# Designing an antibody against a bacterial serine hydrolase

The target is a serine hydrolase family protein from Alphaproteobacteria.

Target sequence: MADYIILPGYTGSGEGHWQSLWQQADPEMRRFAPASWDRPDSADWIAALDRAVGEAQGPTVLVAHSLGCLLVAQWSALPGRSVAGAFLVAPPDPEAPDFPRAEAPGFVTVPQGRLGFPALIVASSNDPYATLDRQRRYAADWGAGIVGIGARGHINSASGLGDWPEGRNLLRAFTAGLGV

Starting antibody Fv: VH: QVQLVQSGAEVKKPGASVKVSCKASGYTFELYAISWVRQAPGQGIEWMGWIDGFSGFTNYAQKVQGRVTMTTDRSTSTAYMDLRSLRSDDTAVYYCARYVFPDSMIPPSEGAFDVWGQGTTVTVSS VL: DVVMTQSPLSLPVTLGQPASISCRSSQSLQDSNGNNYLNWFQQRPGQSPRRLIYKASNRASGVPDRFSGSGSGTDFTLKISRVEAEDVGFYYCMQDLNLRSTFGGGTKVEIK

Predicted complex (target, then binder):
Amino acid sequence: MADYIILPGYTGSGEGHWQSLWQQADPEMRRFAPASWDRPDSADWIAALDRAVGEAQGPTVLVAHSLGCLLVAQWSALPGRSVAGAFLVAPPDPEAPDFPRAEAPGFVTVPQGRLGFPALIVASSNDPYATLDRQRRYAADWGAGIVGIGARGHINSASGLGDWPEGRNLLRAFTAGLGV
Amino acid sequence: QVQLVQSGAEVKKPGASVKVSCKASGYTFELYAISWVRQAPGQGIEWMGWIDGFSGFTNYAQKVQGRVTMTTDRSTSTAYMDLRSLRSDDTAVYYCARYVFPDSMIPPSEGAFDVWGQGTTVTVSS
Amino acid sequence: DVVMTQSPLSLPVTLGQPASISCRSSQSLQDSNGNNYLNWFQQRPGQSPRRLIYKASNRASGVPDRFSGSGSGTDFTLKISRVEAEDVGFYYCMQDLNLRSTFGGGTKVEIK
């Protein structure tokens, strides 16, 4: 039985976000706890992810959105960091015009190496923070699968998803494929 | 300089409709929502709803549900609020304000009604 | 919807003295990350509202440091450390925790 760690992006996932709604419905899902959502520090976020993974009671699957996806790439590049898999929703491009680089300067450098574990990118075709081509390059670099879900913006509470049952089914299928 | 500029004052009869515009400048329009509120003479502020600049998704206050339609035009960076079946108690100053969802990539110092339009007076008289 | 209750409704003040306005919500405005979604606005006579405070305690850009916000959960306070003549007008709290903004009834600040 897999443990799930929820990794929100910049400003944290609010009460209407699919991550929050999943967490309310599933006691196996826990949110990592960095010091600041509004001034993300990459070293702090890495340490917070280390703590959350260290507390897991079994095979661990990361469920990341946006900036949280960039955290996973940075974390995987460090020695000794491994999980059963990562579900990476809407990874942003730090070169996008409105990326919050002043607030999150430690996230502007994205590792290009393969992740140390299986991953699936869930991509929107019209994400304002990353082109589909950019997300395909992430998939190639990281050795991740990629699935498109149509024009869903940044796949957040503004995307009209509610608790996003289709996304939950994707996560379930991904987790089953890990054999945990 | 972030600005929201609204259309001019309107005088309407009961049963008519009014459409108020809110033109945005100085920021990337589609990354934010526009929230609409109104303030009747001598009264407090009443939320009417919002429209997201990217998706066009809307959320309306219960008391105006069924009478209000909010829309956007991305090419002109303009939001619209259309209120139908007007009554005398719809007399108010209508404001648009910039809104942002908590899970956006926008800094929290922005949004949450950080920028307001100048207001549009709508008078409904019989 | 979340009900916001302000007190007092009318606040006569003496220039140079402190003023305090309370806002209470019908349910907690704190999300699972610990953020409090409570904002304060000032509306001077004949003008649009202007944001003073966001997320309970953060001063908006250009707002004088005599304004401060505090509180959490269901109870919040706006303080003006030394009232000036330009502070006359209405003050409103607003919650936006659940994406359905609701305002308090307002507090009229006037010089006595």

The site consists mostly of loops, including target Y10–H17, W37–D38, D98–E103, N126–Y129 and G153–G160. HC and LC denote the antibody's heavy and light chains, each numbered sequentially. All structures and changes in binding here come from computation, not experiment. Each mutant is built from and compared with the current lead, initially the starting Fv.

## Mutant 1

Problem: What does HC M105V in CDR-H3 do?

Solution: It underperforms badly in silico. Methionine nestles among target P92, F99, P100 and Y129, whereas the mutant cannot be placed reliably. Short, branched valine probably cannot reach across this hydrophobic cluster.

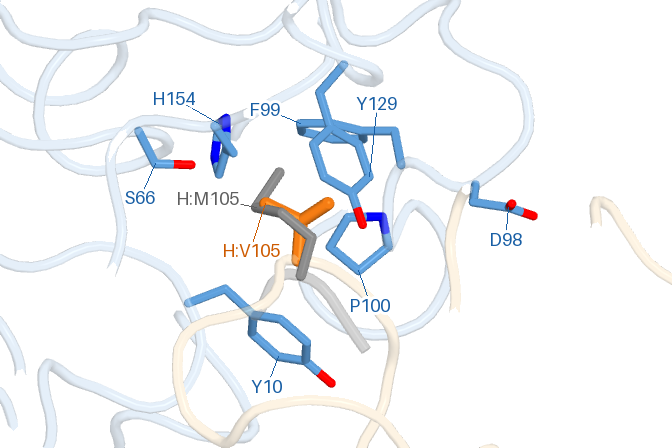
HC M105V near target F99, P100 and Y129, with the old side chain gray, the new orange and target residues blue. Each close-up shows one of several predicted models, with close polar atoms joined by dashes; some don't hold up in repeat predictions, and the text doesn't count them.

## Mutant 2

Problem: How does HC L31M in CDR-H1 fare?

Solution: It performs about equally, so leucine stays. Methionine keeps leucine's contacts with target D98 and P128 and adds Y129, while LC S32 gains a hydrogen bond to target R31. Either hydrophobic side chain apparently suffices.

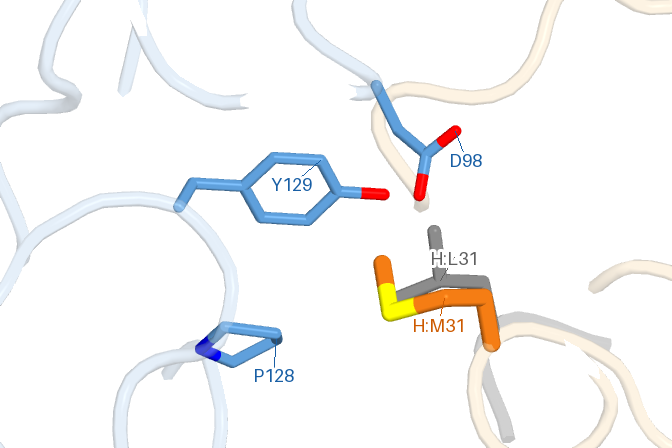
HC L31M near target D98, P128 and Y129.

## Mutant 3

Problem: What follows from HC L31Q/P108E?

Solution: The pair heavily underperforms in silico, and its pose is uncertain. HC P108 in CDR-H3 rests against target D38, which might repel glutamate, but the two mutations' effects cannot be separated here.

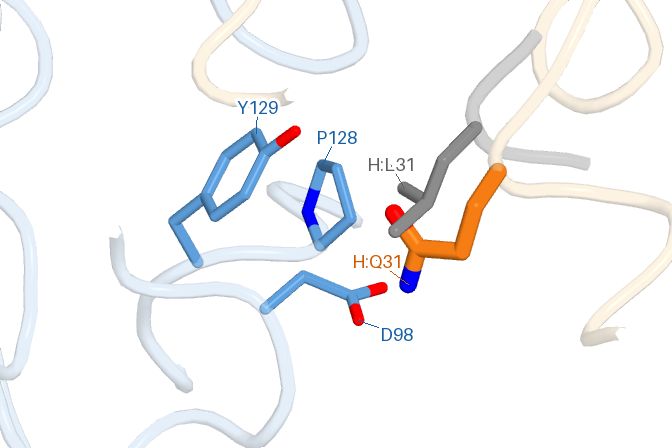
HC L31Q beside target D98, P128 and Y129.

## Mutant 4

Problem: How does HC D103W in CDR-H3 compare?

Solution: It underperforms by a wide margin. Aspartate contacts target H17 and N156 and hydrogen-bonds to the side chain and backbone of S157. No dependable pose emerges with tryptophan, which is likely too bulky and cannot accept those bonds.

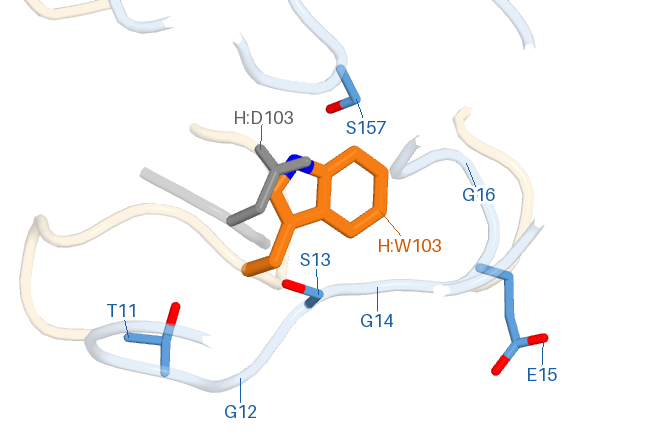
HC D103W overlaid on the lead's pose, near target T11–G16 and S157.

## Mutant 5

Problem: What is the effect of LC N33F in CDR-L1?

Solution: The mutant underperforms in silico. Asparagine hydrogen-bonds to target R31 and lies against W37. Phenylalanine's placement is uncertain, but its ring has no polar group to replace that bond.

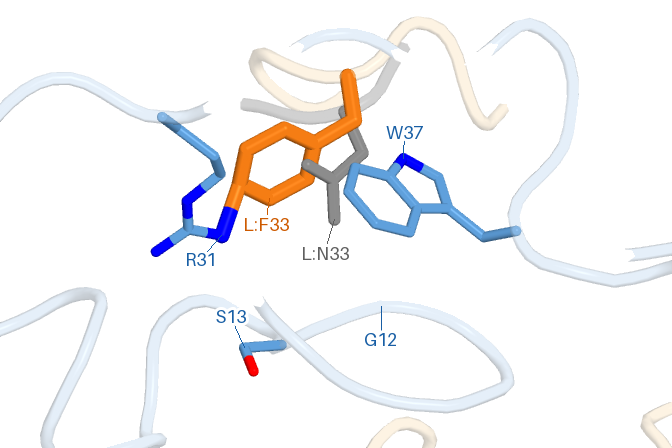
LC N33F near target R31 and W37.

## Mutant 6

Problem: What happens with HC P107F/LC N33Y?

Solution: This combination greatly underperforms, with no trustworthy pose. It removes a CDR-H3 proline touching target E103 and again replaces the asparagine beside target R31 with a ring. Altered loop shape or added bulk could be responsible.

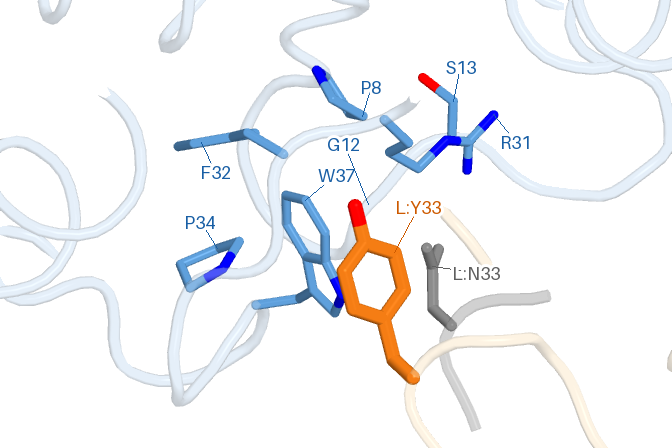
LC N33Y overlaid on the lead's pose, near target R31 and W37.

## Mutant 7

Problem: How does HC I106V/P108R in CDR-H3 perform?

Solution: It falls far below the current lead in silico. HC I106 only grazes target Y10, T11 and Y129, while HC P108 meets target D38. Arginine could in principle pair with that aspartate, yet no reliable pose appears. Proline's rigidity may matter more than charge, though the valine could also contribute.

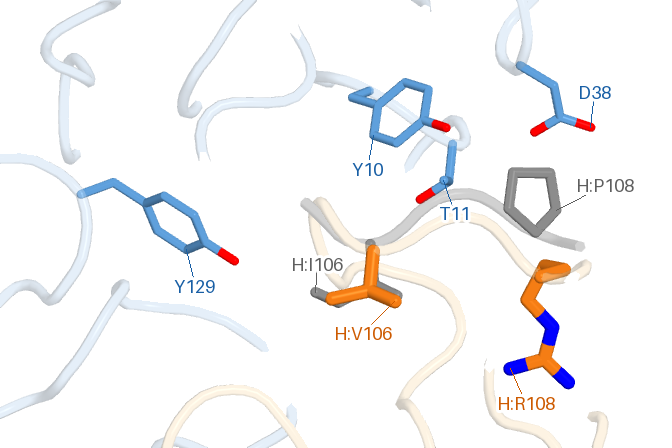
HC I106V/P108R near target Y10, T11, D38 and Y129.

## Mutant 8

Problem: What does HC F54Y in CDR-H2 change?

Solution: The result is roughly a tie, so phenylalanine remains. Both rings touch target N126 and G153. Tyrosine adds a hydrogen bond to the N126 backbone but loses the P128 contact, changes that may cancel.

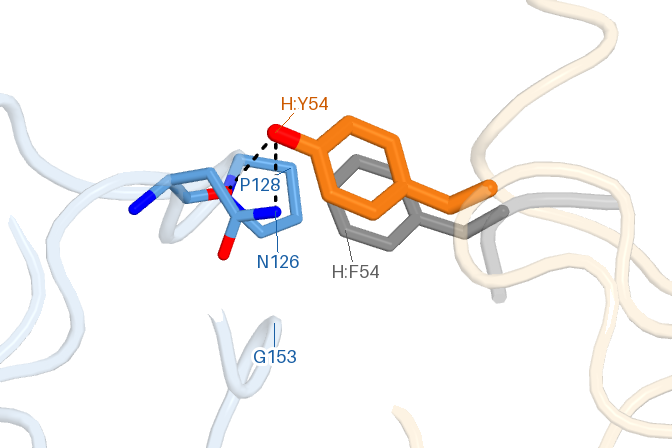
HC F54Y near target N126, P128 and G153.

## Mutant 9

Problem: How does HC F54W/S55R in CDR-H2 fare?

Solution: It underperforms in silico and has no well-defined pose. HC F54 lies against target N126, P128 and G153, and HC S55 hydrogen-bonds to the target A158 backbone. Either larger replacement might crowd this surface.

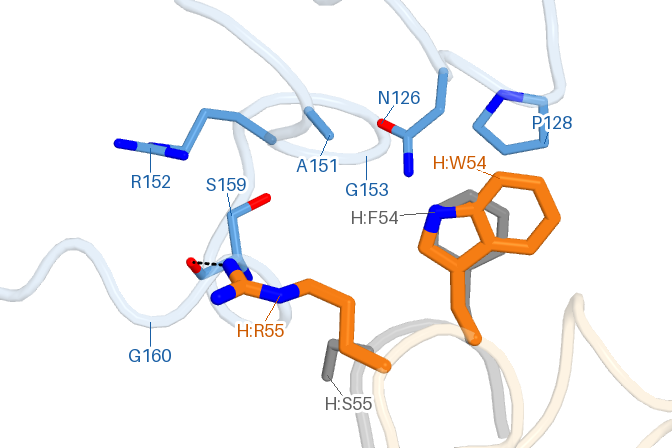
HC F54W/S55R near target N126, P128, G153 and G160.

## Mutant 10

Problem: What results from HC D103H?

Solution: Histidine underperforms severely, and the complex cannot be modelled confidently. Although polar, its ring probably cannot reproduce the compact carboxylate's hydrogen bonds to target S157.

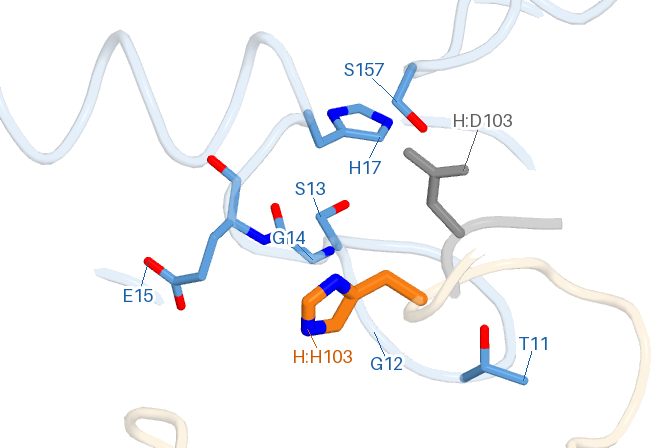
HC D103H overlaid on the lead's pose, near target H17 and S157.

## Mutant 11

Problem: What does HC D103Y/S104L do?

Solution: It underperforms sharply in silico, leaving the pose unresolved. The aspartate that bonds to target S157 is gone, and HC S104, whose backbone bonds to target T11, becomes bulkier. This fits the earlier ring substitutions at HC 103, although leucine's share is unknown.

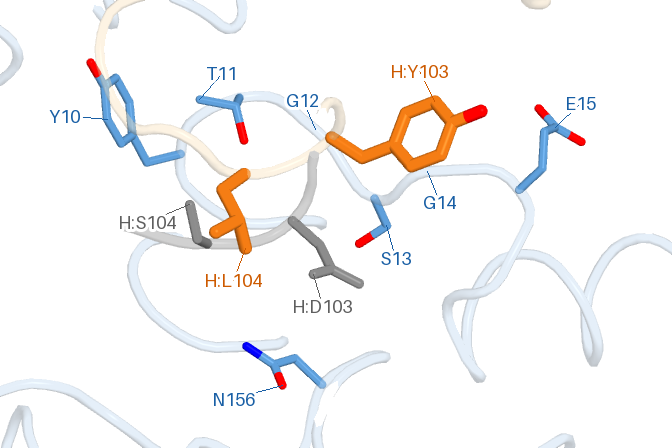
HC D103Y/S104L overlaid on the lead's pose, near target T11 and N156.

## Mutant 12

Problem: How does HC F54I/LC N35Q compare?

Solution: It strongly outperforms in silico and becomes the current lead. Isoleucine retains the contact with target P128 but gives up N126 and G153. In CDR-L1, asparagine only brushes target T11, while the longer glutamine also skims W37 and D38. These modest changes do not explain so large a gain, and neither mutation can be credited alone.

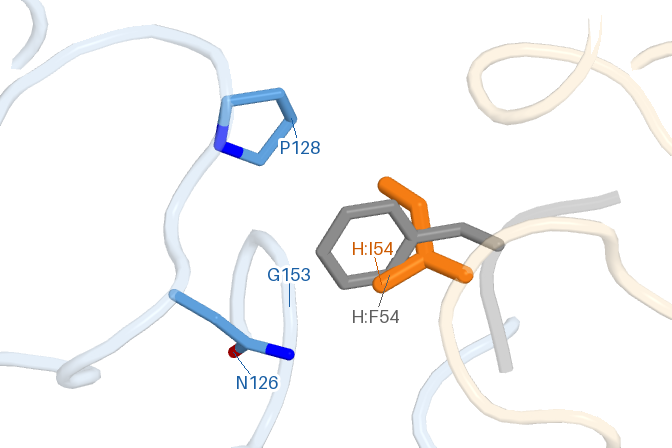
HC F54I near target N126, P128 and G153.

## Mutant 13

Problem: What is the effect of HC D52L/M105Y?

Solution: The pair drastically underperforms, without a credible pose. In the current lead, HC D52 in CDR-H2 touches target A158, and HC M105 contacts target H154 as well as its hydrophobic cluster. Rigid tyrosine may fit poorly where flexible methionine does, but leucine could share the blame.

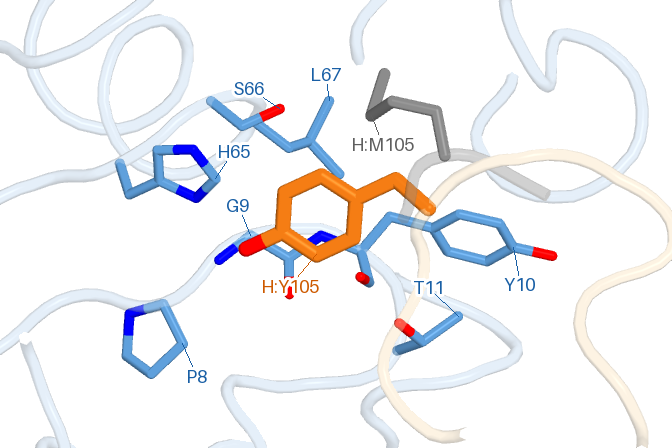
HC M105Y overlaid on the lead's pose, near target Y10, H65 and S66.

## Mutant 14

Problem: What happens with HC P102Q in CDR-H3?

Solution: It outperforms in silico and joins HC F54I/LC N35Q in the current lead. The backbone hydrogen bond to target T11 persists. HC D103 gains a backbone hydrogen bond to target N156, and LC L99 now touches target G16. Removing this proline may let the loop settle more closely.

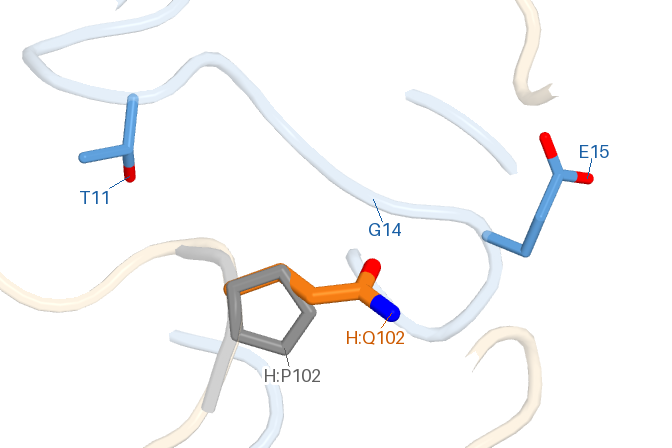
HC P102Q near target T11, G14 and E15.

## Mutant 15

Problem: How does HC S104K perform?

Solution: Lysine underperforms the current lead. The backbone hydrogen bond to target T11 disappears, leaving only glancing contacts with Y10, T11, N156 and A158, and LC L99 loses target G16. The long side chain probably displaces the loop.

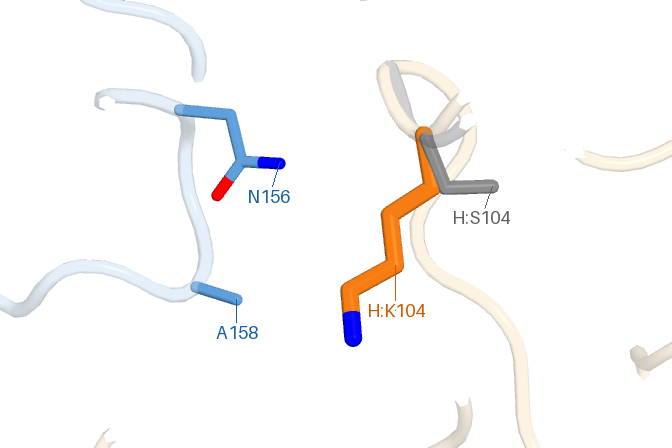
HC S104K near target N156 and A158.

## Mutant 16

Problem: What does HC L31Q do on its own?

Solution: It underperforms in silico, so leucine is kept. Glutamine hydrogen-bonds to target D98 but loses P128, which both leucine and methionine touch. That nonpolar contact seems worth more than the new bond.

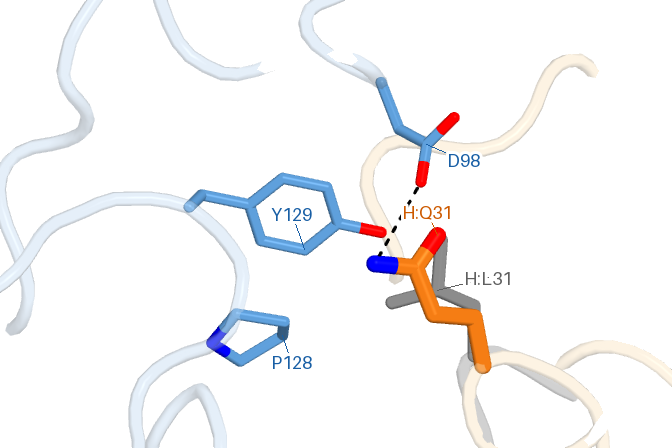
HC L31Q near target D98, P128 and Y129.

## What this target wants

The best design is mutant 14, carrying HC F54I/P102Q and LC N35Q. It far outperforms the starting Fv in silico, with a moderately confident predicted interface.

Final sequences: VH: QVQLVQSGAEVKKPGASVKVSCKASGYTFELYAISWVRQAPGQGIEWMGWIDGISGFTNYAQKVQGRVTMTTDRSTSTAYMDLRSLRSDDTAVYYCARYVFQDSMIPPSEGAFDVWGQGTTVTVSS VL: DVVMTQSPLSLPVTLGQPASISCRSSQSLQDSNGQNYLNWFQQRPGQSPRRLIYKASNRASGVPDRFSGSGSGTDFTLKISRVEAEDVGFYYCMQDLNLRSTFGGGTKVEIK

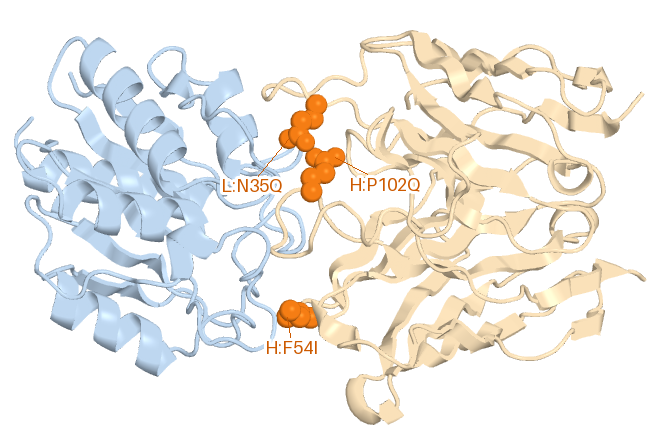
The final complex, with the target pale blue, the antibody pale orange and the mutated side chains as orange spheres.

The predictions favor a CDR-H3 with a compact carboxylate at HC 103 for target S157, and a long, flexible hydrophobic residue at HC 105 for target P92, F99, P100 and Y129. They prefer glutamine to proline at HC 102 and small serine at HC 104, both bonding to target T11 through their backbones.

Around this core, they favor leucine or methionine at HC 31 against target P128, asparagine at LC 33 for target R31 and W37, and HC I54 together with LC Q35. The modelled salt bridge from LC K55 to target D38 remains untested.

The predictions argue against rings at HC 103 or LC 33, valine at HC 105, lysine at HC 104 and glutamine at HC 31. Replacing HC P107 or P108 also looks risky, though each was changed only alongside another mutation.